Nanobody mutations at a loop-rich site on a PglD domain protein

A histidine on a β-strand stood out amid the loops at this site on the target, a PglD N-terminal domain-containing protein from Cyclobacterium. Every structure and outcome here reflects a computed view of the interface, with nothing measured at the bench.

Target sequence: MVIAGAGGHALEVLDVLISKNMASGVLFYDDLSTNTYFQETYPVVKNKEELKLRFEEDPHFIIGVGDCKARRYFHELFESLGGIHLAIHAKSSIVSDFAQLNQTDVFNFCFIGSNVVSGKGTMINSGSQVHHEVQIGQFSNINPGVQLIGKCHIGDNCSIGTGAIVLPKIKIGNNVTVGAGTVVTKDVPDNCTLVGVPGKVIKIA

Starting nanobody: QLQLVESGGGLVQAGGSMRLSCAASRNIIIYYMGWHRQAPGKQRELVAKIYSKKAHYADSVKGRFTISRDNTKNTVYLQMNSLKVEDTAVYYCAALKDGGDKEYWGQGTQVTVSS

Predicted complex (target, then binder):
């Protein structure tokens, strides 16, 4: 199984895999790394041709980067090389049987409620709560300790900052950045940045 | 608990076609579904896997076999064309929930290709 990226987020992915007894035979891909091994144990593959050959033996990959654009880049690249994107859910998280998380990573100590829907490449980071009927788009980052309250909607390519709170039924568009600790009390259009309590747009892309 | 039941196996002449079905007891939208096979005296090997619209095939079956899924019927299919004697095996349906760590297996269906 191949992990896309060998930086800081890849450390967190590896820890989840170890806790699940899934780290045996894991490889990392990083074409910018000078290291031959990740954590002195796991081989680092640095070129696409070797990666393609490895996917012929085991097609599974996990995304080991946190940035939304980088997550999309690796998803598309690795699928084009014959890979199949596999999501991880940490053991410490509670994920409702009625949630439909499509290729979405869930890190430690999360709660994912009933009828939550998420799109491919989305990441729900440690300590976040996603309450009933929340919808999340593709390649969005729900950073640590975020609270998404019932029936809210998050678009594609969003970054919801650490500790942010999104109130019930709020609709956040695509390509939105919500600053850390922000309380989102009103709908948010596409392509902007919010900060504060209550959240206010400070930048339109 | 996910249960998988294969069907559609049997005897077929070389060059023939056969379609295997795998019925799941639950919705399969967020499952990686696949087919594996085990020939007499050999280890079980991957034949094909599918998640959403992305499929992966073993080299030995590329161009001859097609995996597909019908999420409304909770069913996965393996269309096998241009069958060879070497394709003779027990075929198993497998499922892995996205984000999960437990694989679910069917009981298998025998495919016998005669010359």
């Amino acid at each position: 199984m191949v992990i896309a990226g060998a930086g800081g987020h890849a450390l967190e992915v590896l820890d989840v895999l170890i806790s699940k007894n899934m780290a045996s035979g894991v490889l990392f891909y990083d074409d910018l790394s000078t290291n031959t091994y990740f954590q002195e144990t796991y081989p680092v593959v640095k070129n696409k041709e070797e990666l393609k050959l490895r996917f012929e033996e085991d097609p599974h990959f996990i995304i080991g980067v946190g940035d939304c654009k980088a997550r999309r880049y690796f998803h598309e690249l690795f699928e084009s090389l014959g890979g199949i994107h596999l999501a991880i859910h940490a053991k410490s998280s509670i994920v409702s049987d009625f949630a439909q998380l499509n290729q979405t990573d869930v890190f430690n100590f999360c709660f994912i409620g009933s009828n939550v829907v998420s799109g491919k490449g989305t990441m729900i980071n440690s300590g976040s709560q996603v309450h009933h009927e929340v919808q999340i788009g593709q390649f969005s980052n729900i950073n640590p300790g975020v609270q998404l309250i019932g029936k809210c909607h998050i678009g594609d390519n969003c970054s919801i900052g650490t500790g942010a709170i999104v109130l019930p039924k709020i609709k956040i568009g695509n390509n939105v950045t919500v600053g850390a600790g922000t309380v989102v009390t009103k709908d948010v259009p596409d392509n902007c940045t919010l900060v504060g309590v209550p959240g206010k747009v400070i930048k339109i892309a | 608990q996910l249960q998988l039941v294969e069907s559609g196996g049997g005897l077929v002449q070389a060059g023939g076609s056969m379609r295997l079905s795998c019925a799941a007891s639950r919705n399969i939208i967020i499952y990686y579904m696949g087919w594996h096979r085990q020939a007499p005296g050999k280890q079980r090997e991957l034949v094909a896997k599918i998640y959403s619209k992305k499929a992966h095939y073993a080299d030995s079956v590329k161009g001859r076999f097609t995996i597909s899924r019908d999420n409304t019927k909770n069913t996965v299919y393996l269309q096998m064309n241009s069958l060879k004697v070497e394709d003779t095996a027990v075929y198993y349906c497998a499922a892995l929930k996205d984000g999960g760590d437990k694989e679910y297996w069917g009981q298998g269906t025998q495919v016998t290709v005669s010359s």

Numbering runs sequentially along each chain and follows no antibody scheme. All mutations were in the nanobody, and each design was built on and compared with the running best, initially the starting sequence.

1. G99I replaced a CDR3 glycine that made a backbone-to-backbone hydrogen bond with target H89. The bottom line was poorer predicted binding. The variant could not be placed reliably, but a branched side chain probably crowded this close approach between the chains.

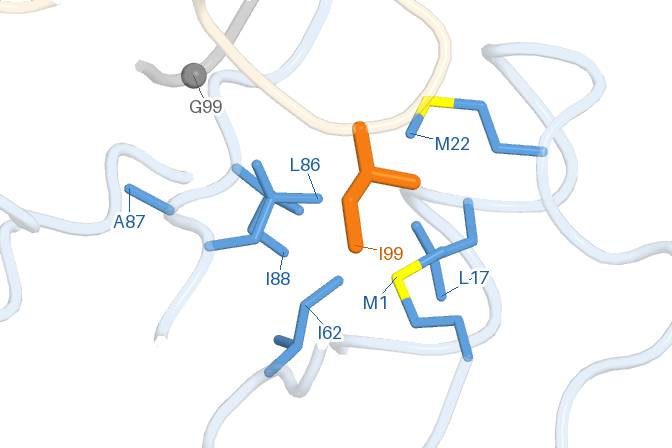
G99I is overlaid on the earlier pose near target L86, A87 and I88, with old side chains in gray, new in orange and the target in blue. In every panel, a dashed line is a polar contact in that particular model; the text goes by what most predictions agree on, which may be fewer bonds.

2. Y51T and G99L came together. In CDR2, Y51 hydrogen-bonded to target N102 and the Q103 backbone and rested against Q103, while G99 bonded to target H89. With both made, the nanobody was expected to bind worse. No dependable pose emerged, and the two effects could not be separated.

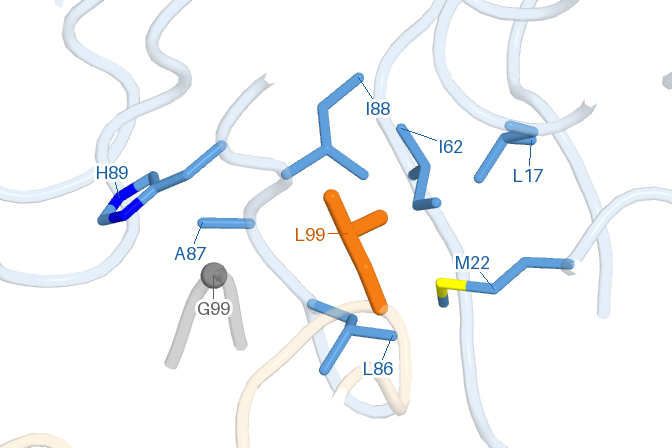
G99L is overlaid on the earlier pose near target A87, I88 and H89.

3. K54Y changed a CDR2 lysine that lay against target E79 and hydrogen-bonded to its backbone. The variant showed poorer predicted binding. Its placement was uncertain, though a rigid ring may have been too bulky beside that helix.

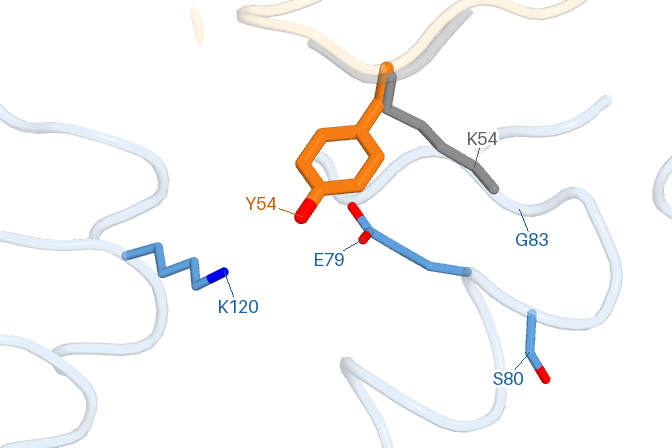
K54Y is overlaid on the earlier pose near target E79, S80 and K120.

4. E103T altered a CDR3 glutamate with no persistent target contact. On balance, predicted binding was about the same, and the mutation was not kept. Threonine found no steady partner either, which suggested that this position lay outside the interface.

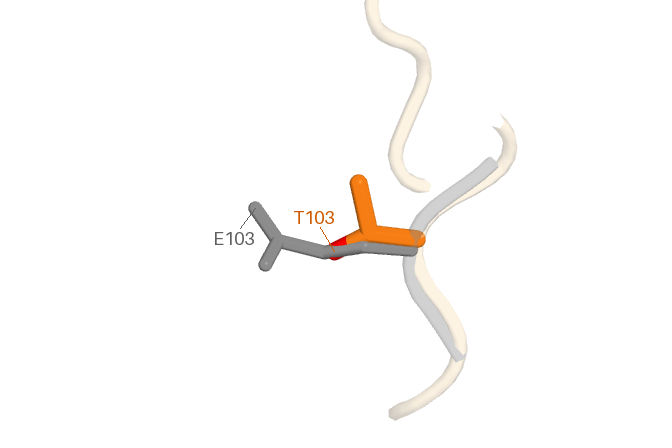
E103T is shown with no target residue close enough to draw.

5. Y51N and G99Q replaced the ring beside target N102 and Q103 and the glycine bonded to target H89. Given these two amides, the nanobody was predicted to bind worse. It had no well-defined pose; lost ring packing, crowding at position 99, or both could have been responsible.

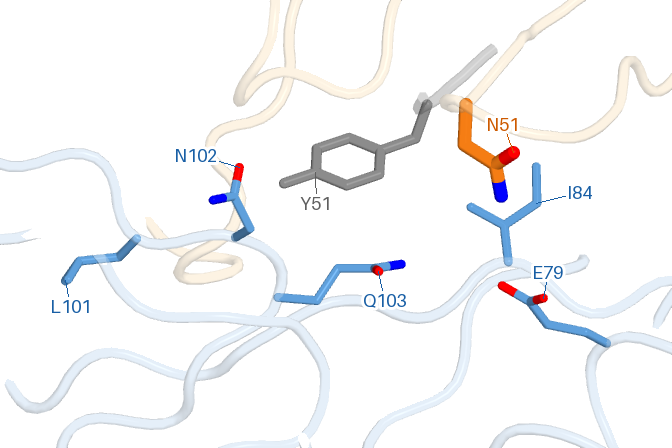
Y51N is shown with target I84, N102 and Q103.

6. G99F put an aromatic ring on the residue whose backbone met target H89. This variant showed weaker modelled binding. No trustworthy contacts emerged, but as with isoleucine, added hydrophobic surface apparently could not make up for losing glycine's compactness.

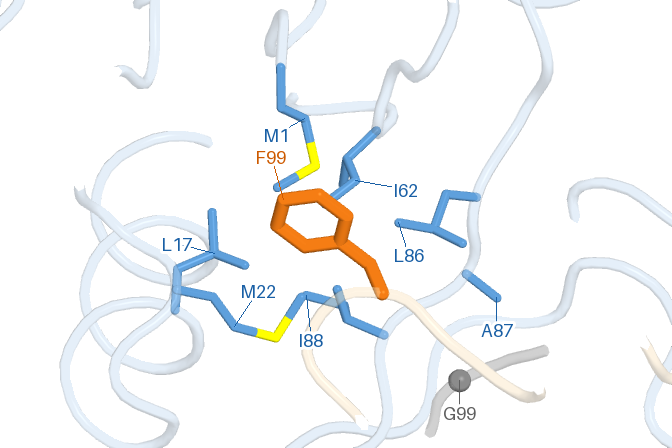
G99F is overlaid on the earlier pose near target L17, M22 and I62.

7. D101W replaced a CDR3 aspartate that leaned on target K20 and formed a salt bridge with it. The upshot was poorer predicted binding. The pose was unresolved, leaving the lost charge pair and the indole's bulk as plausible causes.

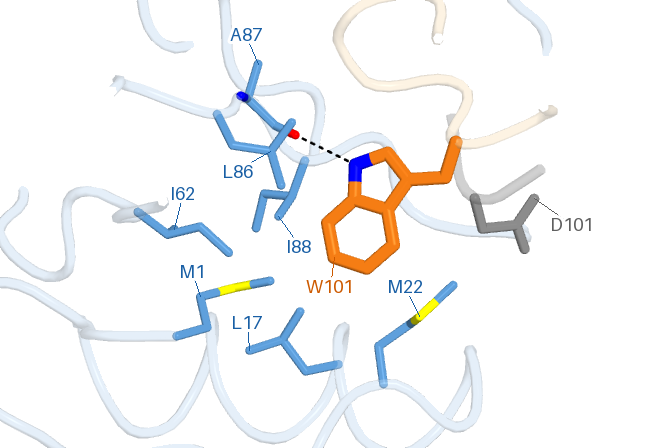
D101W is shown with target L17, M22 and I88.

8. L96G removed a CDR3 side chain that only grazed target L86. Without it, the nanobody was expected to bind worse. No reliable arrangement was found, and so light a contact hardly explained the loss. Leucine may have supported the loop's own shape.

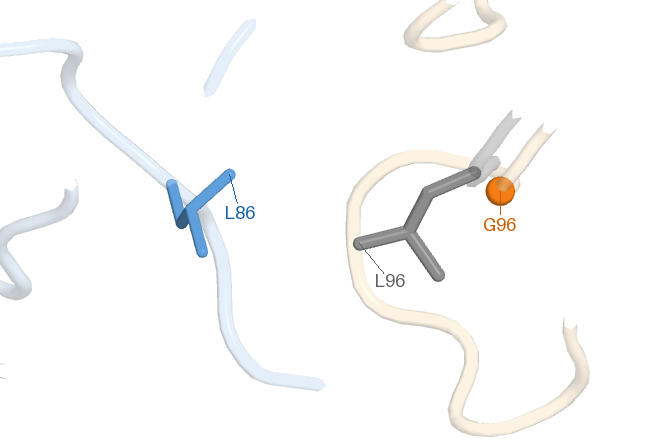
L96G is shown beside target L86.

9. D98Y changed a CDR3 aspartate that sat against target A87 and hydrogen-bonded to the backbones of A87 and Q103. The variant showed poorer computed binding. Its position was uncertain, but tyrosine probably could not reproduce the bonds made by a short, polar residue.

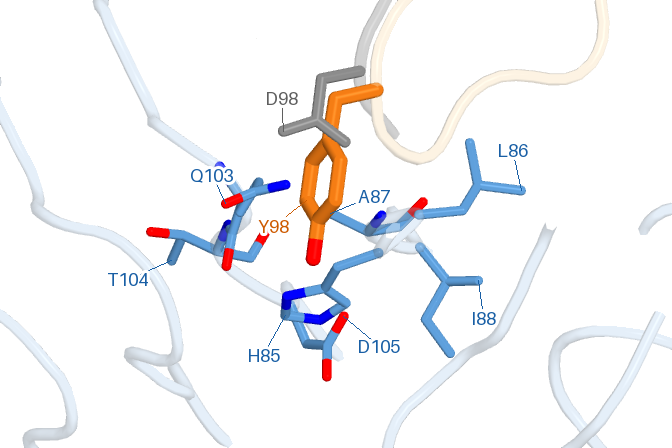
D98Y is overlaid on the earlier pose near target L86, A87 and Q103.

10. D98F and G99R altered neighbours that between them bonded to the target backbone at A87, Q103 and H89. The net result was weaker predicted binding. There was no convincing pose, and either large side chain might have forced CDR3 away.

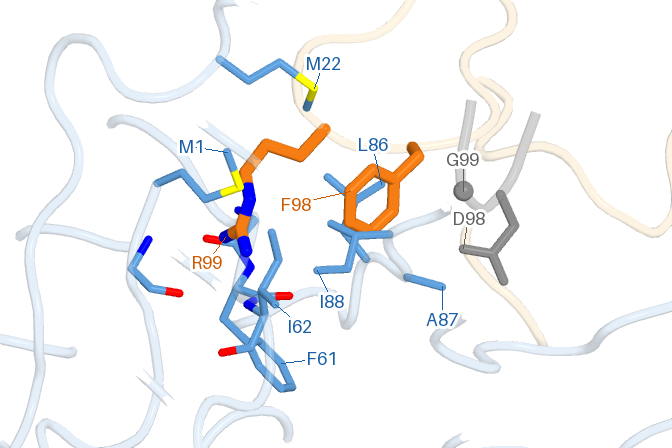
D98F and G99R are overlaid on the earlier pose near target H60, L86 and A87.

11. S52D and K53T changed two CDR2 residues with no lasting target contact. With both made, the nanobody was predicted to bind better, and this became the running best. Neither new residue engaged the target steadily, and Y51 lost its bond to the target Q103 backbone, so the contacts did not explain the gain. A shift in loop shape or charge was possible, with neither mutation creditable alone.

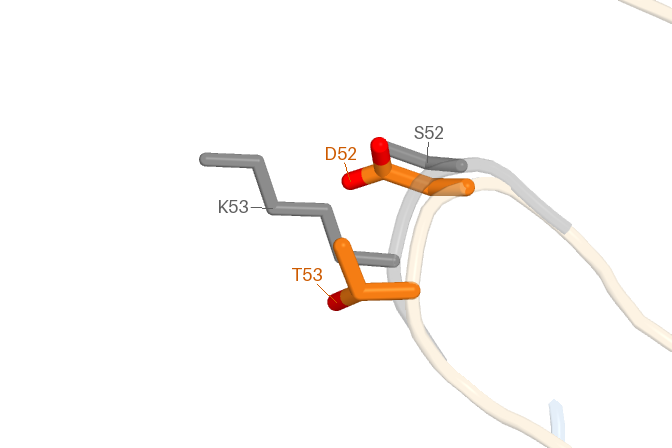
S52D and K53T are shown with no target residue close enough to draw.

12. K54S shortened the lysine that rested on target E79 and bonded to its backbone. The variant showed far better predicted binding and became the running best. Serine only brushed E79, while nanobody H56 gained a hydrogen bond to the target G82 backbone and contact with target I84. Against that, nanobody D98 lost its hold on target A87, and nanobody D59 approached the like-charged target E56. Since tyrosine had fared worse here, the likeliest reading was that a small residue let CDR2 settle more comfortably.

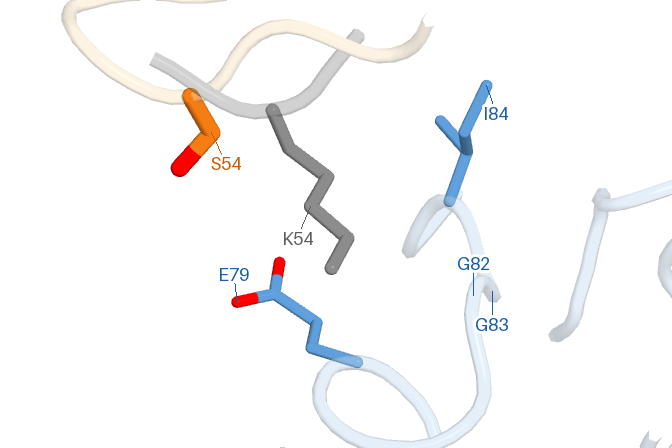
K54S is shown with target E79, G82, G83 and I84.

13. Y51T, now alone, removed the ring that lay on target Q103 and hydrogen-bonded to target N102. The bottom line was far poorer predicted binding. No credible pose remained, and threonine was presumably too short to supply either contact.

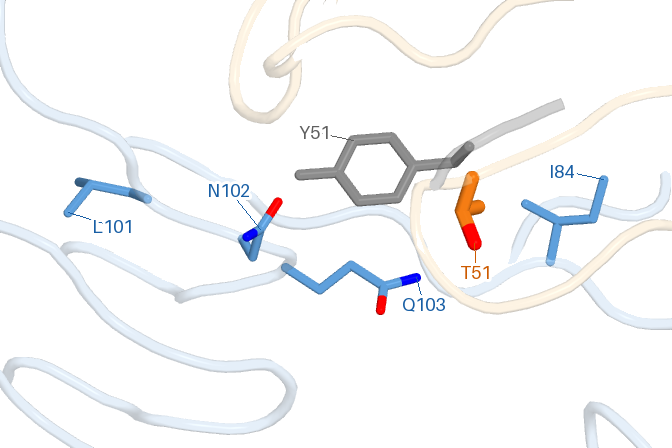
Y51T is shown with target I84, N102 and Q103.

14. L96P replaced the leucine that lightly touched target L86. With proline there, the nanobody was expected to bind far worse. It could not be positioned with confidence. Glycine loosens a backbone and proline restricts it, so losses with both suggested that leucine helped shape CDR3.

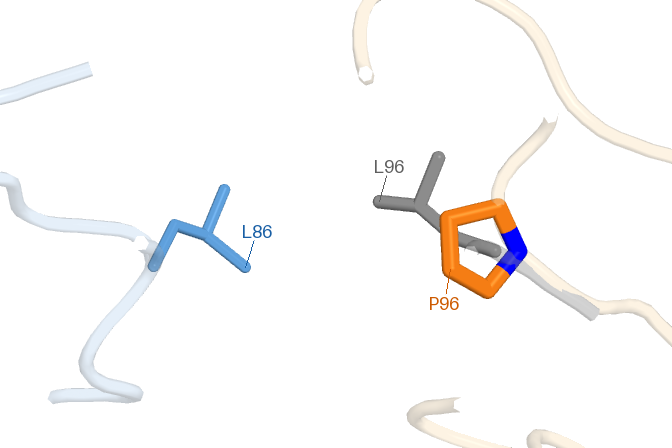
L96P is overlaid on the earlier pose beside target L86.

15. G99E put a carboxylate where glycine now just skimmed target K20, A87, I88 and H89. The variant showed much weaker modelled binding. Its pose was indeterminate; any attraction to K20 was probably outweighed by the cost of fitting a side chain.

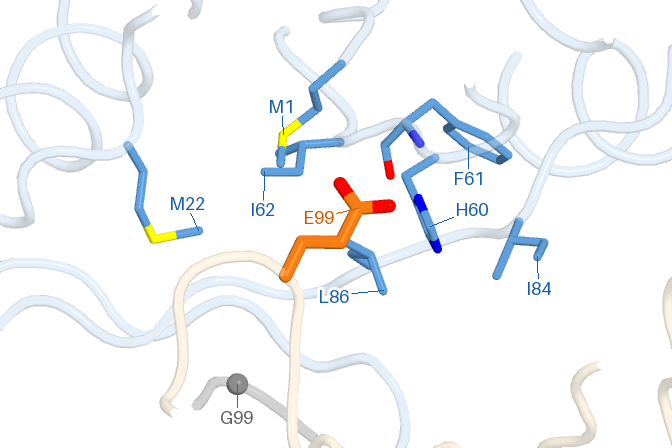
G99E is overlaid on the earlier pose near target M22, H60 and L86.

16. G99H placed an imidazole at the same light contact with target K20 and A87 through H89. The outcome was far poorer predicted binding, again without a secure pose. Losses across such different chemistries pointed to a need for glycine's size or backbone freedom.

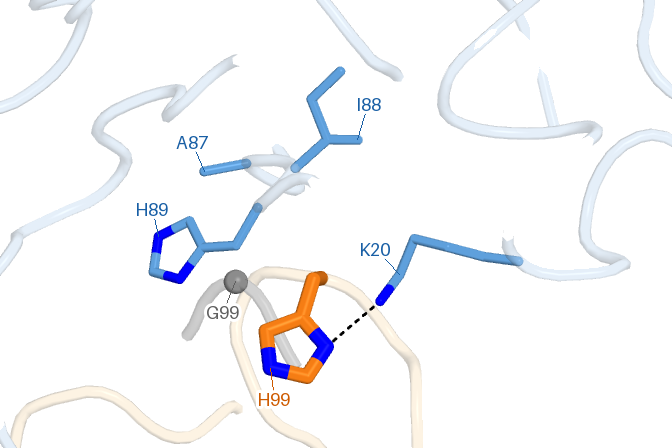
G99H is shown with target K20, A87, I88 and H89.

17. Y32L replaced a CDR1 tyrosine that lay across target I84, H85 and L86 and hydrogen-bonded to Q103 and the H85 backbone. With leucine there, the nanobody was predicted to bind better, and the mutation was kept. L32 made only glancing contact with target H60, I84 and L86. Elsewhere, nanobody R26 gained a bond to the target D97 backbone, nanobody I30 reached target N102, and nanobody K49 traded target I84 for P59. Nanobody H56 lost its contacts with target G82 and I84. The smaller side chain may have let the nanobody reseat and engage more of CDR1.

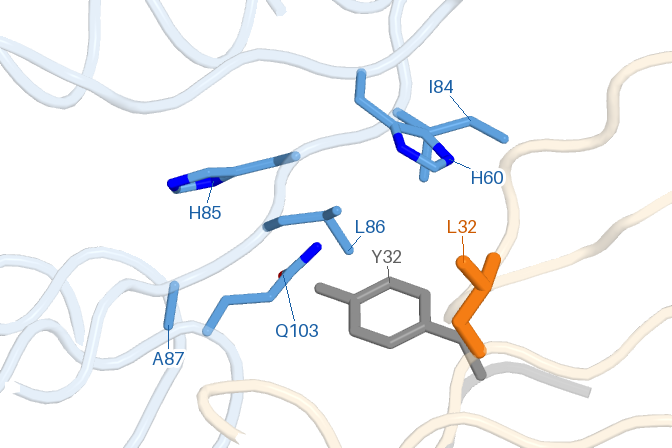
Y32L is shown with target H60, I84, H85 and L86.

The best design overall carried Y32L, S52D, K53T and K54S. It had a confidently modelled interface and was predicted to bind far better than the start.

Final nanobody: QLQLVESGGGLVQAGGSMRLSCAASRNIIIYLMGWHRQAPGKQRELVAKIYDTSAHYADSVKGRFTISRDNTKNTVYLQMNSLKVEDTAVYYCAALKDGGDKEYWGQGTQVTVSS

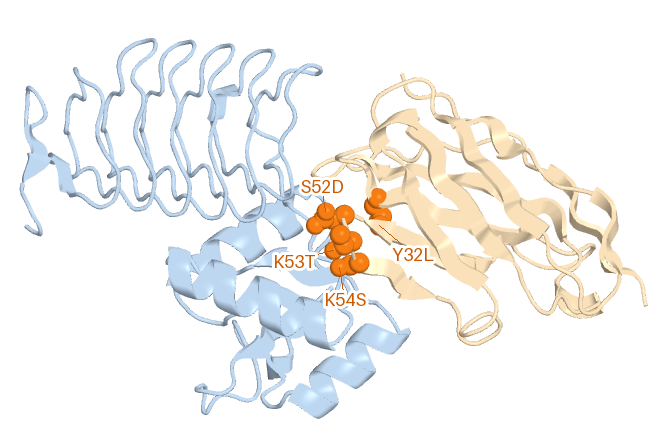
The whole final complex is shown with the target in pale blue, the nanobody in pale orange and the mutated side chains as orange spheres.

The predictions favored a binder that spread its contacts across the target's loops. In the final CDR1, I29 and I30 laid hydrophobic side chains against target Q100, I30 also met target N102, and R26 bonded to the target D97 backbone. In CDR2, K49 hydrogen-bonded to the target's strand histidine, H60, and H56 rested on target E56 and P59. None of these nanobody positions was varied, so their roles rested on the modelled contacts alone.

Among the nanobody positions tested, the predictions favored tyrosine at 51, covering target I84, L86 and Q103, and aspartate at 98, bonding to the target backbone at A87 and Q103. They preferred leucine to tyrosine at 32, and a small polar serine at 54, which in the final model hydrogen-bonded to target E79. D52 and T53 were favored as a pair, with D52 ending in a salt bridge to target K120, though near the like-charged target E79. The changes to avoid were a side chain at 99, a short residue at 51, glycine or proline for L96, and aromatic bulk at 54, 98 or 101.